The residue that stands out on this patch of phosphofructokinase from Mycobacterium is an aspartate. It sits in a helix whose neighboring positions are mostly alanine and valine, so it is a lone negative charge on a small, greasy surface. Loops on either side add a glycine, a threonine, more alanines, a cysteine and an arginine.

Target sequence: MFLLKASVRELRECVGSELLTEPEQLAAAHELIDRGRAEVVVVSLGSQGALLATRHASHRFSSIPMTAVSGVGAGDAMVAAITVGLSRGWSLIKSVRLGNAAGAAMLLTPGTAACNRDDVERFFELAAEPTEVGQDQYVWHPIVNPEASP

Starting binder sequence: SFFSSLAFLFLFKQLKSFFPGLSEEKIKELLKKLKENAKKNKGDYSISLETVEELFKKYVGKKDKKKVKSLRAQLNVFFIYGDDDDSDSDSDSD

Folding the sequences together gives this model.
């Protein structure tokens, strides 16, 4: 599976548009998939959560309530945590949930500090269930709970 | 095991990207040493920025502050989860 993680700024640079709204950001992510640039796109939104785009669906991972201190390393922690989830055989949805939690845990830390496992686990538990975003023309998924094994 | 094959493959690709002159054998050796370094901090699986800076000095001949921070952040997440397949997390807020 080829996964691309991008911030809104990075996505903007890829497509040459301002991408001011969530629908625009999702459309840009799906365009990258349609052009073969990735199979999965995760758009990091910093403290506002994340978006997940696949050929078949789009999902929104809500913000986790917290007071951000610094953004250093949050994107790197997110990608690493997604990879951990996938390596454990977790669904893509559950893996991105962990990624969102790890990114949030890094936002709490000053400067160059490492994220704390207890914070990641707490944020993973606090996070709302991701919501599927309508208008997904590629969706023919049969399952309402994407964490369940097929 | 220390890492599943997917986690190892990802870390291998990251280390190969940061240190393109290293052989696969050297990358495997490096990961093992980094894990041992992290474990000596009982209950704290962190990797220091200095440790990662030394790798860039040794294998690239210079350091790149952005790359050092990027690699350290990734390693830290992998090591806090590296040995916990299905064991309970140590959350005490149940």
């Amino acid at each position: 599976m080829f996964l691309l993680k991008a911030s809104v700024r990075e996505l903007r640079e890829c497509v040459g548009s301002e991408l001011l709204t969530e629908p625009e950001q999702l459309a840009a992510a799906h365009e990258l998939i349609d052009r073969g640039r990735a199979e999965v796109v995760v758009v990091s939104l910093g403290s506002q959560g994340a978006l997940l785009a696949t050929r078949h669906a789009s999902h929104r991972f809500s913000s986790i309530p917290m007071t951000a201190v610094s953004g250093v390393g949050a994107g790197d922690a997110m990608v690493a945590a997604i990879t951990v989830g996938l390596s454990r055989g977790w669904s893509l949805i559950k893996s991105v949930r962990l990624g969102n939690a790890a990114g949030a845990a890094m936002l709490l830390t000053p400067g160059t500090a490492a994220c704390n496992r207890d914070d990641v686990e707490r944020f993973f538990e606090l996070a709302a269930e991701p919501t599927e975003v309508g208008q997904d023309q590629y969706v023919w998924h049969p399952i309402v709970n994407p964490e369940a094994s097929p | 095991s220390f890492f599943s094959s997917l986690a190892f493959l990802f870390l291998f690709k990251q280390l190969k990207s940061f240190f393109p002159g290293l052989s696969e054998e050297k990358i495997k050796e490096l990961l093992k040493k980094l894990k041992e370094n992290a474990k000596k901090n009982k209950g704290d699986y962190s990797i220091s920025l200095e440790t990662v800076e030394e790798l860039f000095k040794k294998y690239v001949g210079k350091k790149d502050k952005k790359k050092v921070k990027s690699l350290r952040a990734q390693l830290n997440v992998f090591f806090i989860y590296g040995d916990d397949d299905d064991s309970d997390s140590d959350s005490d807020s149940d």

The aspartate is the target's D76, and the arginine is its R117. The binder is a 94-residue miniprotein that covers the patch mainly with its fourth helix. V77 and F78 lie against the target's alanine-rich helix, S70 hydrogen-bonds to D76, and I80 and Y81 reach toward R117 and R88. L6 and F10, from the binder's first helix, touch the target around V79, T83 and S87.

Nothing here comes from the bench: the structures are computed, and each effect is called from a structure prediction model's interface score. Each mutant is compared with the parent sequence, meaning the best design so far.

## Mutant 1: V77Y

It is through V77Y that the binder is modified, and its predicted affinity for the target falls sharply. In the parent sequence, V77 sits mid-helix against the target's A77, A80, A81 and C115. The model finds no reliable placement for the mutant, so there are no new contacts to read. The likely reason is size: tyrosine is much bulkier than valine, and these neighbors are close and small. V77 stays.

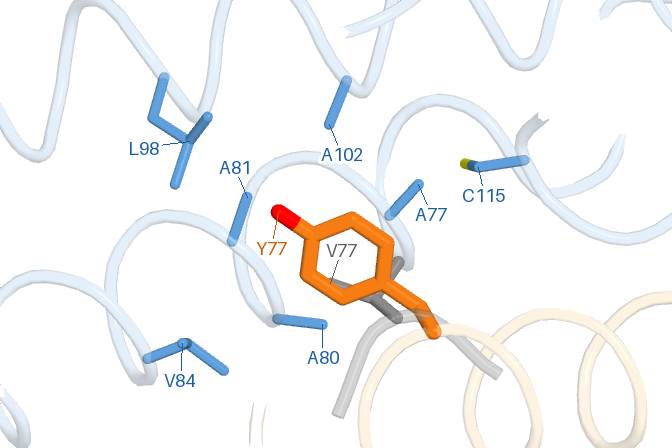
V77Y near the target's A77, A80, A81 and C115, with the old side chain in gray, the new one in orange and the target's residues in blue. Here and below, any dashes link polar atoms that lie close in one sampled model; some don't hold up in repeat predictions, and the text doesn't count them.

## Mutant 2: I80P + Y81L

The binder bearing I80P + Y81L is predicted to stick to the target far worse than the parent sequence. Both residues are near the end of helix 4. I80 touches C115 and R117, Y81 covers V84, R88, R117 and V120, and each also makes a backbone hydrogen bond to the target. The mutant has no trustworthy pose. Proline fits poorly inside a helix, so I80P is a natural suspect, but this pair can't separate the two changes. Neither is kept.

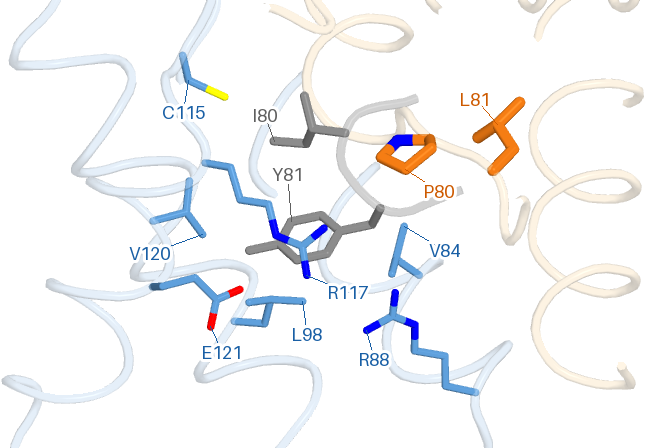
I80P and Y81L laid onto the earlier design's pose, near the target's R88, C115, R117 and V120.

## Mutant 3: S5N + I47V

With S5N + I47V, the binder may well bind the target just as before, by prediction. Both positions are in binder loops, and neither has a steady contact with the target before or after. Swapping one small polar residue for another, and trimming isoleucine to valine, probably matters little where the target is out of reach. A few contacts shift elsewhere, with no clear net effect. The parent sequence is unchanged.

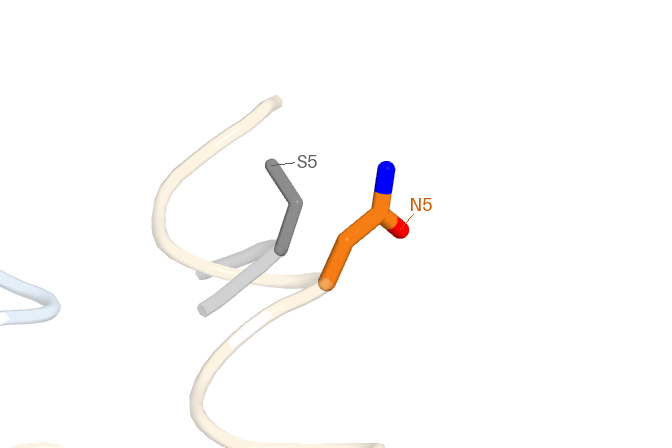
S5N in its binder loop, with no target residue close enough to be drawn.

## Mutant 4: Q74N + N76R

Q74N + N76R: a much worse binder, according to the model. In the parent sequence, Q74 lies along D76 and A80 of the target, while N76 rests against A114. The mutant gives no dependable pose. Asparagine is shorter than glutamine, and arginine brings length and charge to a spot beside an alanine, so either change could hurt. Only the pair is tested, so the blame can't be divided. Both original residues stay.

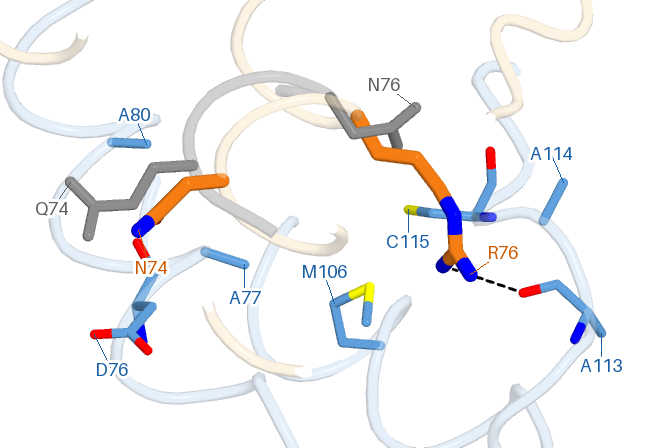
Q74N and N76R near the target's D76, A80 and A114.

## Mutant 5: F78R

It is through F78R that the binder is modified, and its predicted affinity for the target falls. F78 sits against A80, T83 and V84, in the middle of the helix-to-helix contact. The arginine still touches A80 and gains a hydrogen bond to T83, but its contact with V84 is gone. The new bond apparently doesn't make up for placing a charged side chain where an aromatic one had greasy neighbors. F78 stays.

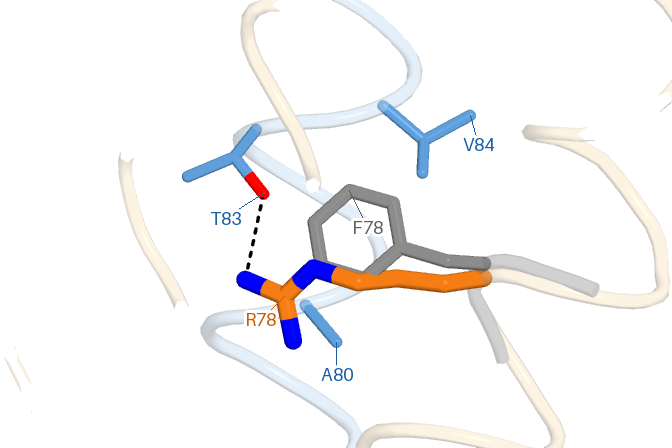
F78R near the target's A80, T83 and V84.

## Mutant 6: A73L

The binder bearing A73L is predicted to stick to the target far worse than the parent sequence. A73 faces the target's G73, a tight spot where both partners are small. With leucine there, the model no longer settles on a pose. Leucine is probably too large for the space available, although without a pose that remains an inference. A73 stays.

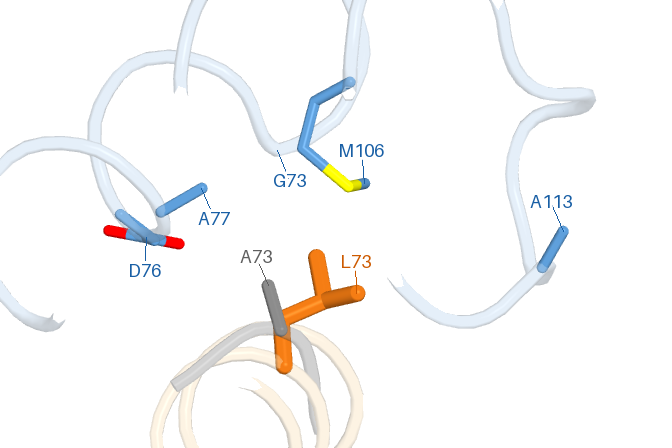
A73L near the target's G73, D76, A77 and M106.

## Mutant 7: S4T + S89F

With S4T + S89F, the binder may well bind the target just as before, on the model's estimate. S4 only grazes S87 of the target, and T4 has no lasting contact. S89, in the acidic tail, touches nothing, whereas F89 lands among W90, L98, E121 and F124. That looks like a generous new aromatic contact, yet the prediction doesn't improve. The contacts don't say why. Neither change is carried forward.

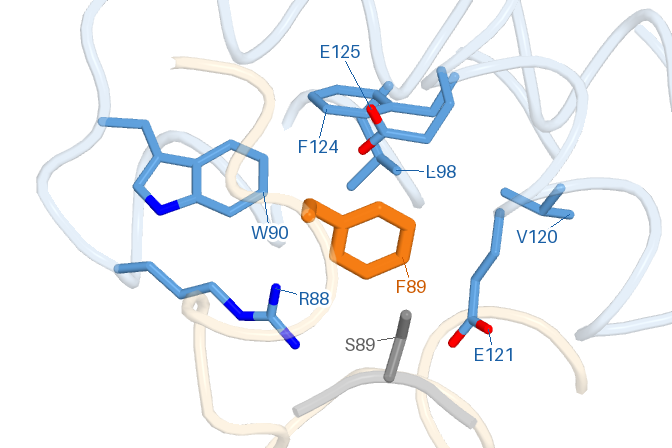
S89F near the target's W90, L98, E121 and F124, with the old binder laid onto the new pose.

## Mutant 8: S5N + R72F

S5N + R72F: a better binder, as predicted. R72 hydrogen-bonds to the backbone of T112 and lies against A114. F72 gives up that hydrogen bond and spreads over T112, A113 and A114 instead. An uncharged aromatic ring plausibly suits this small, mostly nonpolar loop better than a charged side chain. N5 still touches nothing, so R72F is the likelier source of the gain, though the pair doesn't prove it. A salt bridge between the binder's D44 and the target's R117 also appears. Both changes join the parent sequence.

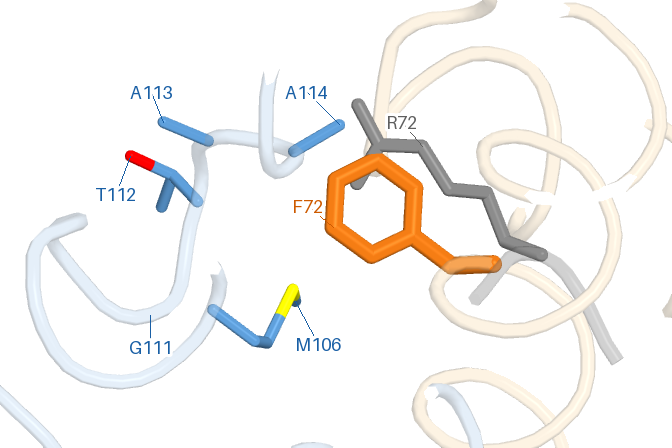
R72F near the target's T112, A113 and A114.

## Mutant 9: A73V

It is through A73V that the binder is modified, and its predicted affinity for the target rises. A73 touches only G73 of the target, while V73 reaches G73, D76, A77 and M106. Valine adds a modest amount of greasy surface, apparently enough to fill the space. Leucine at this position went the other way, which suggests a narrow size limit, though it was tried before R72F was in place. A73V joins the parent sequence.

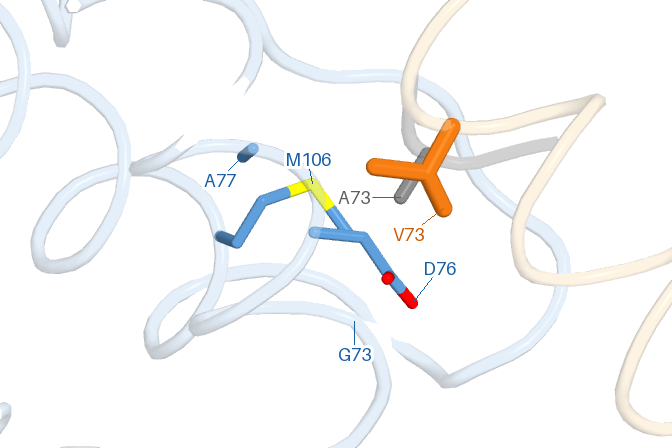
A73V near the target's G73, D76, A77 and M106.

## Mutant 10: F72R + I80M

The binder bearing F72R + I80M is predicted to stick to the target far worse than the parent sequence. R72 regains its hydrogen bond to the backbone of T112 but loses the contacts with A113 and A114. M80 keeps the backbone hydrogen bond to R117 and also touches C115. With contacts at 80 intact, the loss of the aromatic ring at 72 is the more likely problem, but the two changes aren't tested apart. The parent sequence keeps F72 and I80.

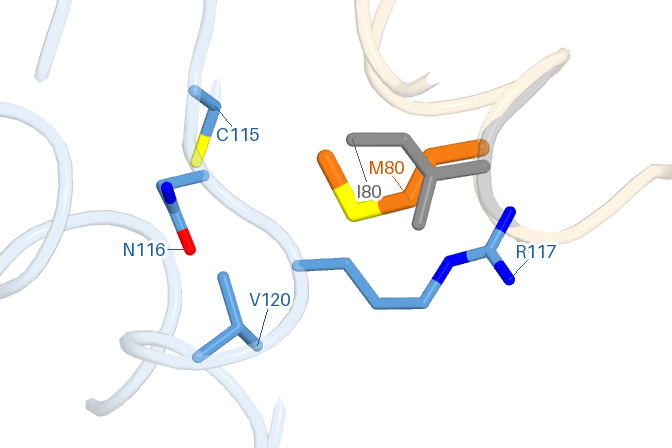
I80M near the target's C115, N116 and R117.

## Mutant 11: S70D + F78Y

With S70D + F78Y, the binder may well bind the target much less avidly, the model suggests. S70 hydrogen-bonds to D76. D70 sets a second negative charge close to that aspartate, and like charges repel. Y78 keeps the same neighbors as F78, namely A80, T83 and V84. The charge clash is the plainest explanation, but F78Y may contribute, and this pair alone can't say how much. Neither change is kept.

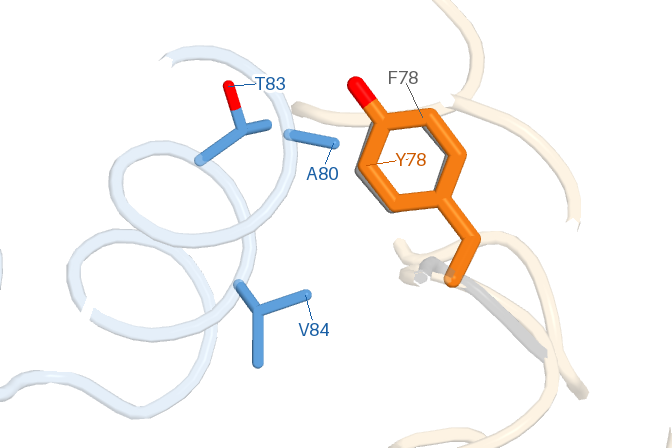
F78Y, from the S70D + F78Y mutant, near the target's A80, T83 and V84.

## Mutant 12: I80Q

I80Q: no change in binding, by prediction. I80 holds R117 through a backbone hydrogen bond and side-chain contact. Q80 keeps both, and its side chain adds a hydrogen bond to the backbone of C115. Exchanging a greasy side chain for a polar one seems to balance out here, perhaps because the position sits beside both a cysteine and a charged arginine. I80 stays in the parent sequence.

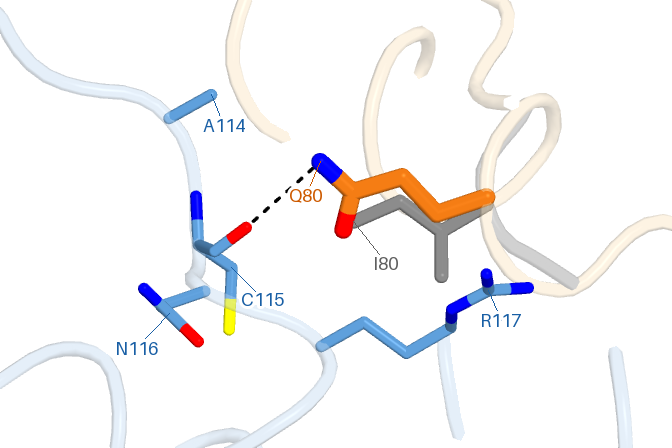
I80Q near the target's C115 and R117.

## Mutant 13: F78Y

It is through F78Y alone that the binder is modified this time, and its predicted affinity for the target falls. The contacts with A80, T83 and V84 are the same before and after, so they don't explain the drop. One inference is that tyrosine's added hydroxyl is unwelcome among mostly nonpolar neighbors. The fall is smaller than with S70D + F78Y, which suggests that S70D does harm of its own. F78 stays.

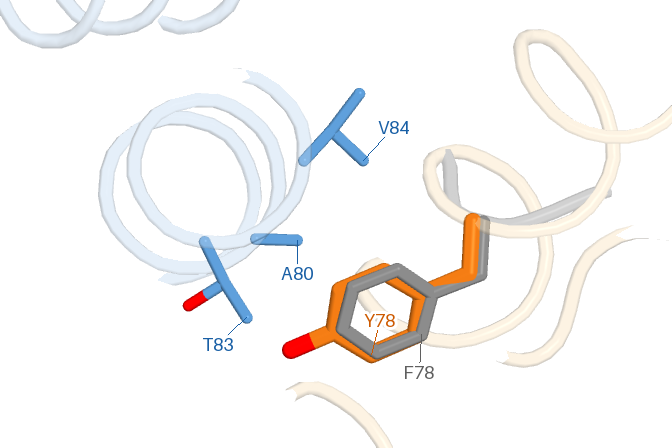
F78Y as a single change, near the target's A80, T83 and V84.

## Mutant 14: F2M + K69R

The binder bearing F2M + K69R is predicted to stick to the target as well as the parent sequence. F2 is in a loop away from the target, and so is M2. K69 hydrogen-bonds to the backbone of G111, while R69 lies against V72 instead. Both are long and positively charged, which may be why the swap is tolerated. Neither change is carried forward.

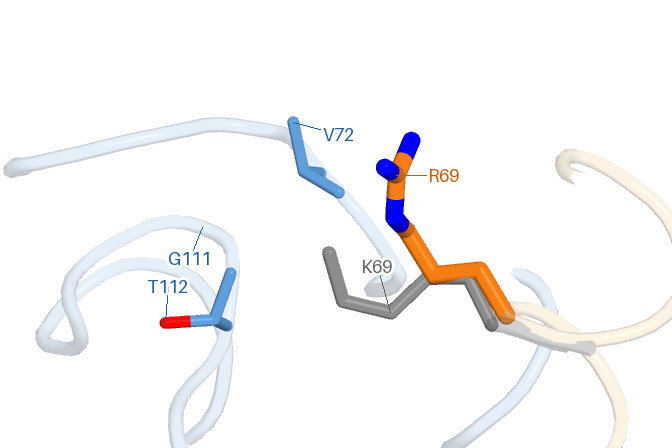
K69R near the target's V72, G111 and T112.

## Mutant 15: L6P + Y81L

With L6P + Y81L, the binder may well bind the target more avidly, in the model's view. L6 touches T83, L86 and S87, and P6 keeps only S87. Y81 covers V84, R88, V120 and E121. L81 keeps V84 and V120, adds A81 and L98, and retains the backbone hydrogen bond to R88. Leucine plausibly suits these nonpolar neighbors, but L6P came along too, so the credit stays shared. Both changes join the parent sequence.

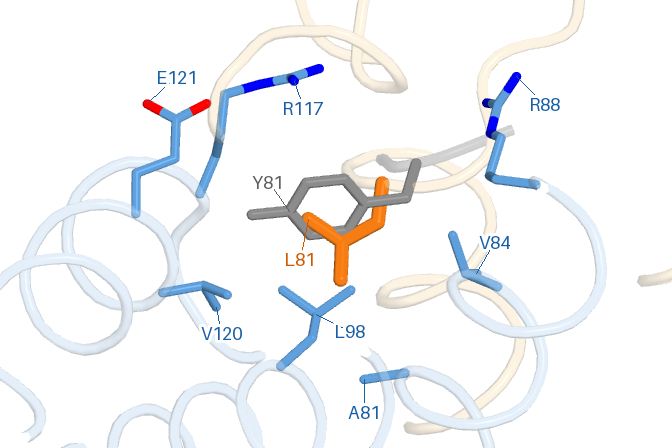
Y81L near the target's A81, V84, R88, L98 and V120.

## Mutant 16: G82L

G82L: a much worse binder, the model predicts. G82 closes helix 4 and only brushes V84. L82 makes a backbone hydrogen bond to R117, but the D44 salt bridge to R117 disappears and Q74 loses its contact with A80. Glycine has no side chain, so leucine's bulk may disturb how the helix end sits. The contacts alone don't account for so large a drop. G82 stays.

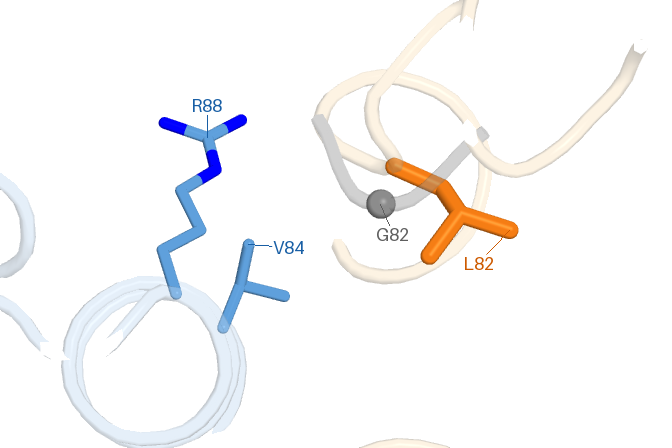
G82L near the target's V84 and R88.

## Mutant 17: F78V + D85E

It is through F78V + D85E that the binder is modified, and its predicted affinity for the target falls. V78 only skims A80 and V84, and the contact with T83 is lost. Residue 85 is in a loop and touches nothing in either version. Valine is probably too small to fill the space phenylalanine occupies, though D85E isn't ruled out as a contributor. Neither change is kept.

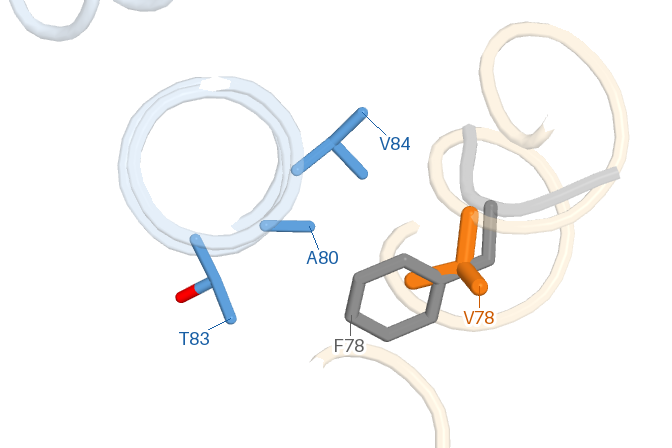
F78V near the target's A80, T83 and V84.

## The best design overall

The best design is the L6P + Y81L mutant, which carries S5N, L6P, R72F, A73V and Y81L relative to the start. It is predicted to bind far better than the starting binder, and the model is confident in its interface.

Final binder sequence: SFFSNPAFLFLFKQLKSFFPGLSEEKIKELLKKLKENAKKNKGDYSISLETVEELFKKYVGKKDKKKVKSLFVQLNVFFILGDDDDSDSDSDSD

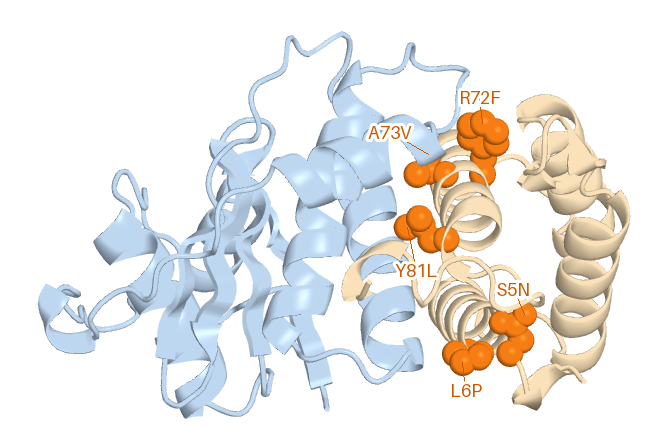
The whole final complex, with the target in pale blue, the binder in pale orange and the side chains that differ from the start as orange spheres.

## What this target wants from a binder

The predictions favor one binder helix lying snugly along the target's alanine-rich helix, with side chains matched closely to the space. Position 78 most clearly wants phenylalanine: arginine and tyrosine each do worse alone, and valine does worse alongside D85E. Position 77 favors valine over tyrosine. Position 73 favors valine, with alanine weaker and leucine apparently too big.

At 72, facing T112, A113 and A114, an aromatic ring looks better than arginine, although both tests included a second change. At 81, leucine looks good beside A81, V84, L98 and V120, but its gain came with L6P and its earlier failure came with I80P.

Near D76, the predictions favor a neutral hydrogen-bonding residue such as S70 and speak against adding another acid. Position 69 accepts either long basic residue. Position 80 tolerates isoleucine or glutamine, while proline there is a poor bet. Q74 and N76 are best left alone, since changing them together costs a lot, and G82 is best left as glycine. The salt bridge from D44 to R117 suits the charges, but no mutant tests it directly.

Finally, more contact isn't always better. F89 gains several neighbors with no predicted benefit, and Y78 keeps all of F78's and still does worse.